# Mutating a minibinder against the Bacillus YhzD-like protein

Our target is the YhzD-like protein from Bacillus.

Target sequence: MEDFKFFIRISFYKGGDMMGQYVLTAFHASGETLLNERIEADNEAEAKAAGEALLKEKKLENSTHRLVNEAGKLILFHR

Starting minibinder: SKEAELIALYHEVDARFGEFLKYKEAGDKKKHAKAKKKLEKAAKKLRKAIKKFPKSSKARQNAEIHLASVLKILAND

This is the structural model for those sequences.
Amino acid sequence: MEDFKFFIRISFYKGGDMMGQYVLTAFHASGETLLNERIEADNEAEAKAAGEALLKEKKLENSTHRLVNEAGKLILFHR
Amino acid sequence: SKEAELIALYHEVDARFGEFLKYKEAGDKKKHAKAKKKLEKAAKKLRKAIKKFPKSSKARQNAEIHLASVLKILAND
């Protein structure tokens, strides 16, 4: 019983940087969606870097934007 | 109009989300919990208003994208 809980905690902790899909959204002040893109990355740091690069490419760094992982963790935010 | 109500509720959710994040990052547990409840109420109102539009409506689609990201972050909180 305790070994199972310990294994779960270790697995979750070591997998805290999720490989998978991240979603980057950006919005105009009017409420229009300017960007709604999936980003595949090996980890959170790569997802953050890719999201920042895409925002720069689209000139949306100063627009409202959010980057979230599949679990709903907020990685990038600008209001 | 329905569109004006939808846009107003969209912006209410955005404002409550900003307050929620502000108090969450500040570590103010009491204000964080209060802001979370206000955001949840605003999100419910926006969801109700969204349902009044056909799924093809661009205004509905924009509001759904906004709402979905807020709800996902709330679920992780």

All structures and outcomes here are computed rather than measured, so real binding may differ.

## 1. Mutant I7L

We begin in helix 1 with I7L, which ranks higher than the start. The model cannot place the starting binder with confidence, and the new leucine only grazes the target's Ser30, so contacts do little to explain the gain. This mutant becomes the current lead.

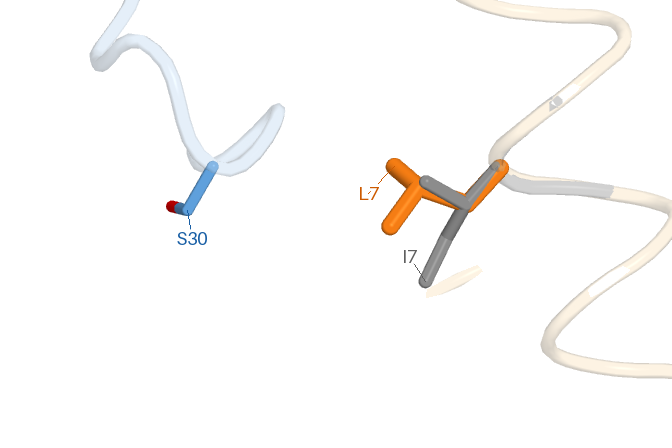
I7L near target Ser30, with the old binder laid onto the new pose, the old side chain gray, the new one orange and the target residue blue. These views use one predicted model apiece and draw its polar contacts as dashes; the text goes by what most predictions agree on, which may be fewer bonds.

## 2. Mutant N76W

Over in helix 3 we have N76W, and predicted affinity rises. Asparagine rests against the target's loop at Ala71 and Gly72, while tryptophan also reaches Lys73, probably because its broad ring covers more of the loop. Elsewhere, binder Glu25 meets target Phe77. We keep the mutation.

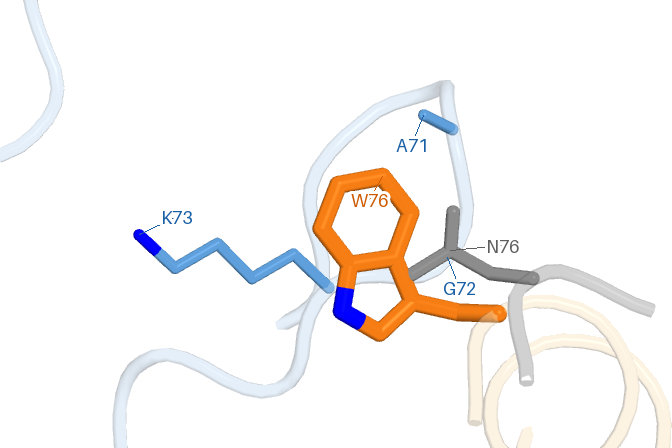
N76W beside target Ala71, Gly72 and Lys73.

## 3. Mutant I73V

With I73V, also in helix 3, the predicted effect is positive. Both side chains sit against the target's Val68 and Leu74, so the smaller valine may simply fit this hydrophobic patch more comfortably. Meanwhile, binder Phe17 replaces Glu25 against target Phe77. Val73 joins the current lead.

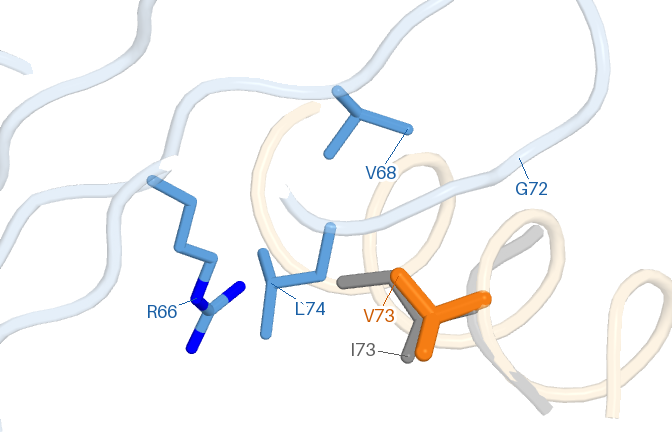
I73V with target Arg66, Val68, Gly72 and Leu74.

## 4. Mutant S69Y

One helical turn back, S69Y ranks far lower. Serine hydrogen-bonds to the target's Arg66, on a strand, whereas the tyrosine mutant has no reliable placement. A site that suits a small hydroxyl likely has no room for an aromatic ring. Ser69 stays.

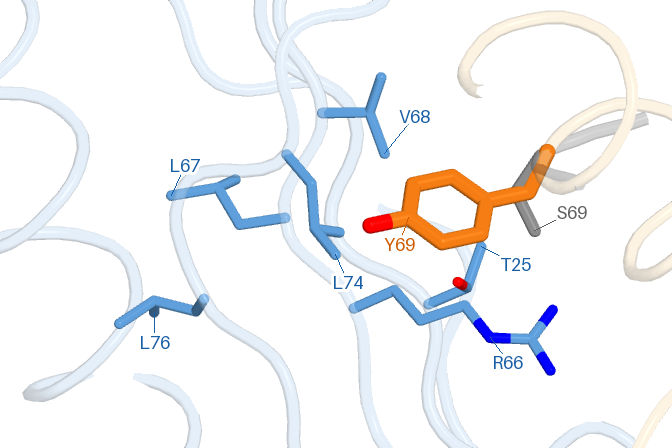
S69Y laid onto the earlier pose, near target Thr25, Arg66, Val68 and Leu74.

## 5. Mutant H66F

H66F, still in helix 3, leaves predicted affinity about the same. Phenylalanine preserves histidine's packing against target Phe27 but loses its hydrogen bonds to target Arg66. The binder's Ser69 also lets go of that arginine, its Tyr10 loses a bond to Gly31, and its Ile65 leaves Asn36, while its His11 gains contact with Ala29. Nonpolar packing may offset the losses. The current lead retains histidine.

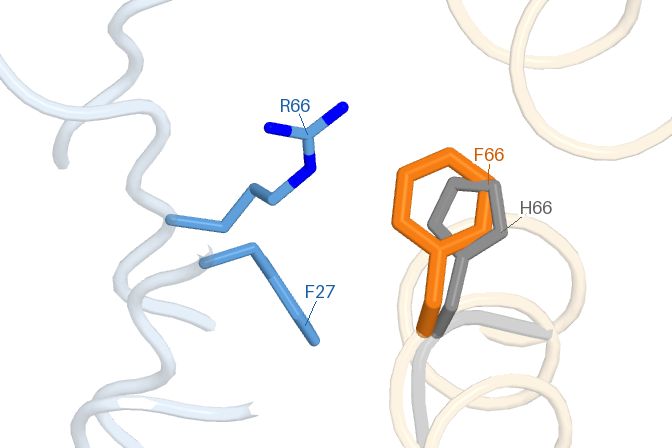
H66F with target Phe27 and Arg66.

## 6. Mutant I65H

Next door, I65H makes the design far less likely to bind, by the model. Isoleucine lies against the target's Phe27, Thr33 and Asn36; with histidine, no convincing complex emerges. A flat, polar ring is presumably a poor substitute for a branched hydrocarbon here. We keep isoleucine.

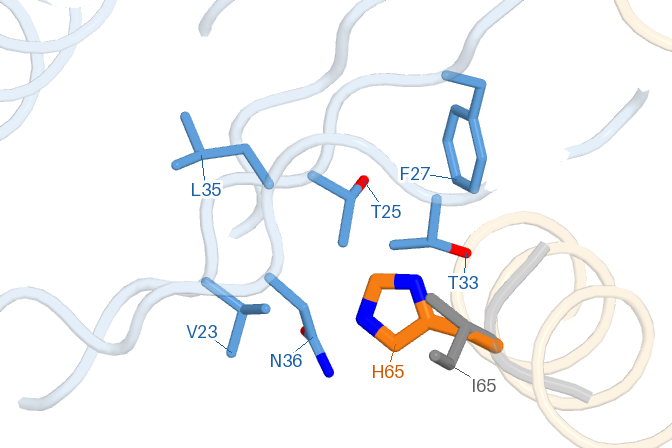
I65H laid onto the earlier pose, near target Phe27, Thr33 and Asn36.

## 7. Mutant D14T

Back in helix 1, the predicted effect of D14T is roughly neutral. Aspartate forms salt bridges with the target's Arg66 and Arg79, and its backbone also bonds to Arg79. Threonine makes no lasting contact, so perhaps those charge pairs barely repay the cost of shedding water. Asp14 remains.

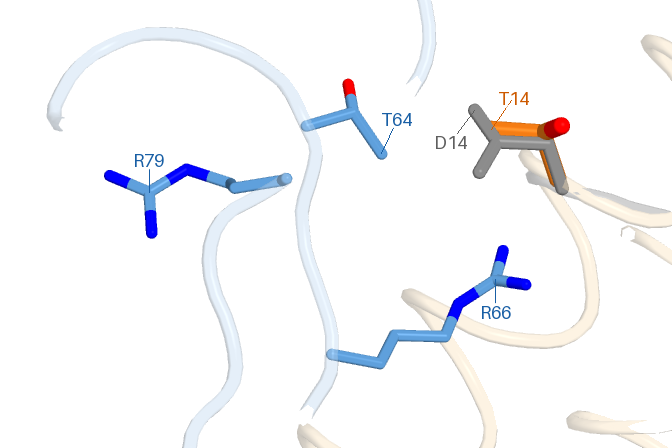
D14T with target Thr64, Arg66 and Arg79.

## 8. Mutant V73T

We return to helix 3 for V73T, and predicted affinity falls sharply. Valine nestles against the target's Val68 and Leu74, but threonine only skims them and Gly72. Notice that the shape hardly changes: a methyl becomes a hydroxyl. That points to polarity as the problem, and we stay with valine.

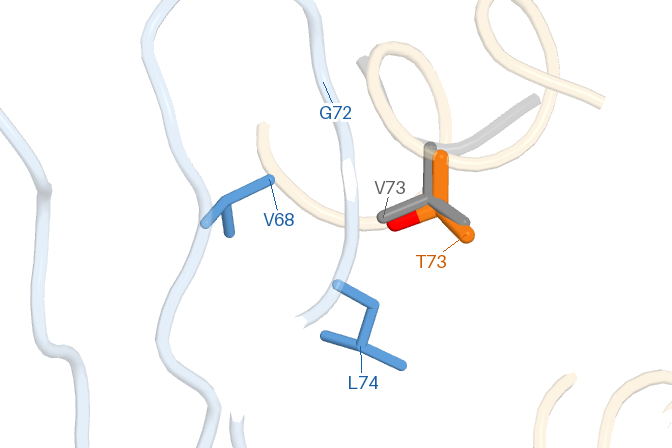
V73T beside target Val68, Gly72 and Leu74.

## 9. Mutant L21V

L21V shortens a side chain in helix 1, and the mutant ranks higher. Valine keeps leucine's contacts with the target's Leu74 and Phe77, and binder Phe17 now reaches Leu74 too. The smaller residue may give that neighboring ring room to settle. We carry Val21 forward.

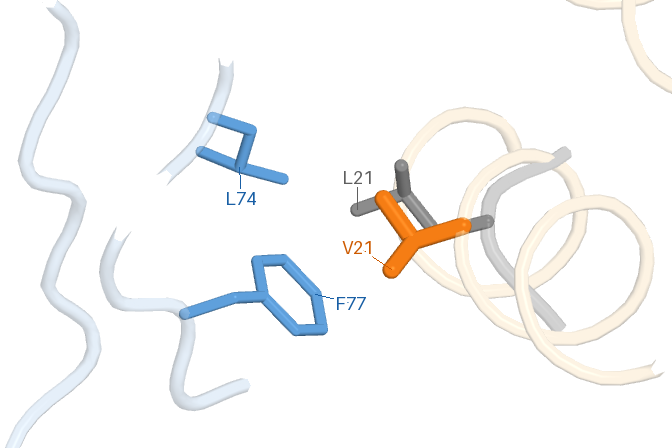
L21V with target Leu74 and Phe77.

## 10. Mutant I65L

For I65L, in helix 3, the predicted effect is negative. In the current lead, isoleucine touches the target's Phe27 and Thr33. Leucine adds Thr25 and Asn36, and binder His11 gains packing against target Ala29. These added contacts don't explain the decline, though isoleucine's branching may fit better. Ile65 stays.

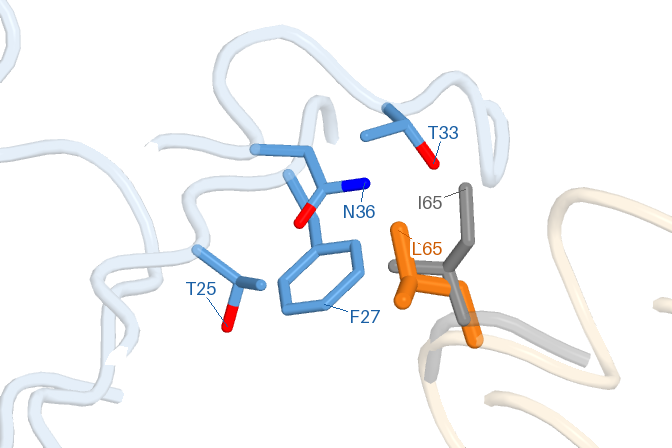
I65L among target Thr25, Phe27, Thr33 and Asn36.

## 11. Mutant F17Y

Now consider F17Y in helix 1, which ranks far lower. Phenylalanine lies against the target's Arg66, Leu74 and Phe77, and with tyrosine the model finds no dependable pose. The only addition is a hydroxyl, which may clash or be buried without a partner. We retain phenylalanine.

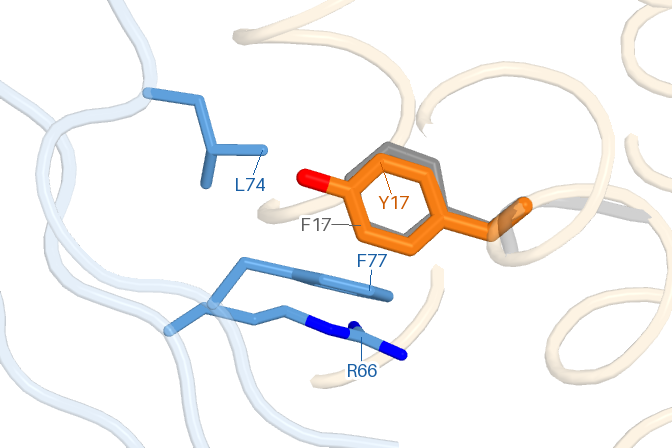
F17Y laid onto the earlier pose, with target Arg66, Leu74 and Phe77.

## 12. Mutant Y10Q

Y10Q, in the same helix, makes the design more likely to bind, by the model. Tyrosine leans on target Gly31 and hydrogen-bonds to its backbone, while glutamine hardly reaches it. Elsewhere, the binder's Leu7 settles against target Ser30 and its Val70 against Arg66, while its Asp14 releases Arg79 and its Asn62 leaves Gly31. The benefit may come from this wider adjustment. Gln10 enters the current lead.

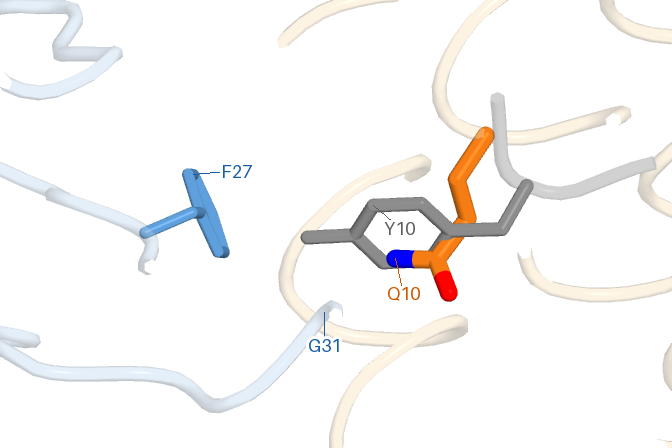
Y10Q near target Phe27 and Gly31.

## 13. Mutant H11Y

One residue along, H11Y lowers predicted affinity. Both histidine and tyrosine hydrogen-bond to the backbone of target Ala29, and binder Asn62 regains contact with target Gly31. The contacts offer no clear cause, though the larger ring may sit awkwardly beside this loop. We keep histidine.

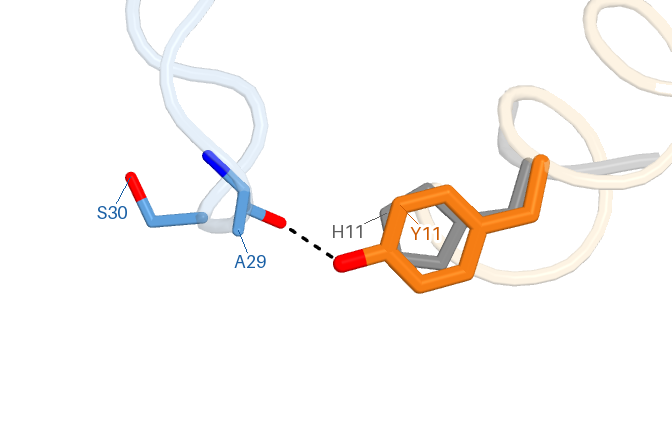
H11Y beside target Ala29 and Ser30.

## 14. Mutant K72N

In helix 3, K72N ranks lower. Lysine stretches along the target's Glu70 and Gly72 and hydrogen-bonds to the Glu70 backbone, whereas asparagine just brushes Gly72. Lost reach may matter, or the cost may lie in holding a short polar amide by the loop without a partner. Lys72 remains.

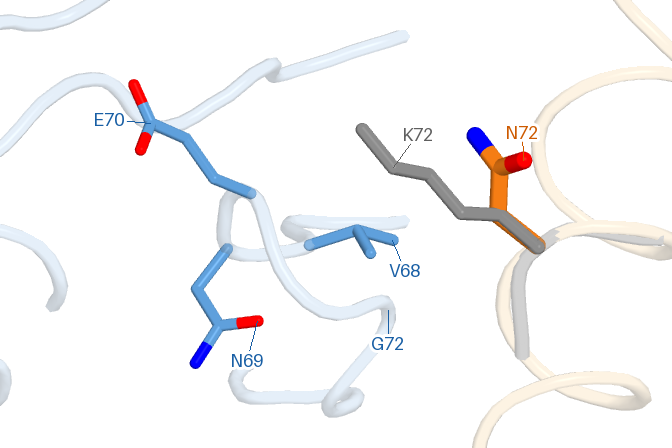
K72N with target Val68, Asn69, Glu70 and Gly72.

## 15. Mutant H11L

With H11L, in helix 1, predicted affinity falls steeply. Leucine's side chain cannot reproduce histidine's hydrogen bond to the backbone of target Ala29, and scarcely meets that residue. The pose shifts: binder His66 loses its backbone bond to target Arg66, binder Val70 leaves the same arginine, and binder Lys72 stops packing against target Glu70. Histidine seems to help position the whole binder, and we keep it.

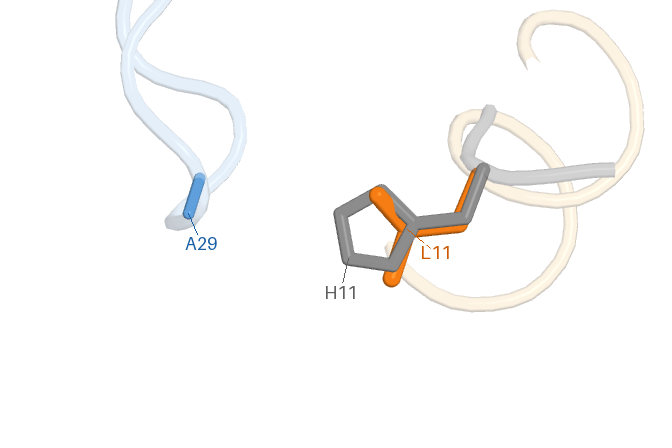
H11L beside target Ala29.

## 16. Mutant K72A

K72A, in helix 3, ranks about level with the current lead. Alanine gives up lysine's hydrogen bond and packing, only grazing the target's Ala71 and Gly72, and binder Val70 loses contact with target Arg66. So lysine's contacts look dispensable, which suggests that asparagine brings a penalty of its own. The current lead is unchanged.

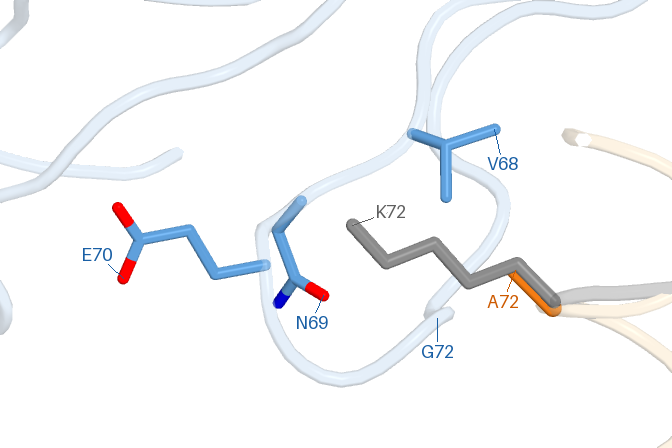
K72A with target Val68, Asn69, Glu70 and Gly72.

## What this target wants from a binder

The best design overall carries I7L, Y10Q, L21V, I73V and N76W, and it ranks far higher than the start.

Final sequence: SKEAELLALQHEVDARFGEFVKYKEAGDKKKHAKAKKKLEKAAKKLRKAIKKFPKSSKARQNAEIHLASVLKVLAWD

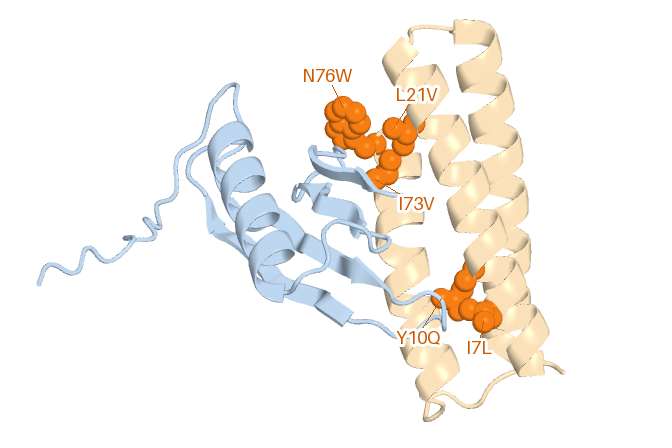
The whole final complex, with the target pale blue, the binder pale orange and the side chains that differ from the start as orange spheres.

So what do the predictions favor? First, they favor closely fitted nonpolar side chains on helices 1 and 3. The binder's Phe17 and Val21 cover target Leu74 and Phe77, its Val73 meets Val68 and Leu74, and its Ile65 rests against Phe27. Valine is preferred to the larger residues tried at 21 and 73, isoleucine to leucine at 65, and leucine to isoleucine at 7. A broad tryptophan at 76 suits the target's loop from Ala71 to Lys73.

Second, they favor particular polar residues: histidine at 11, bonding to the backbone of target Ala29, a small serine at 69, bonding to target Arg66, and glutamine over tyrosine at 10. Binder Asn62 bonds to target Thr33, but its importance is untested. The polar contacts at binder positions 14, 66 and 72 appear more negotiable, since each position tolerates a substitution that removes them.

Finally, the predictions argue against tyrosine at 11 and asparagine at 72. Above all, they favor keeping leucine out of position 11, bulk out of 69, and polar groups out of the hydrophobic positions 17, 65 and 73.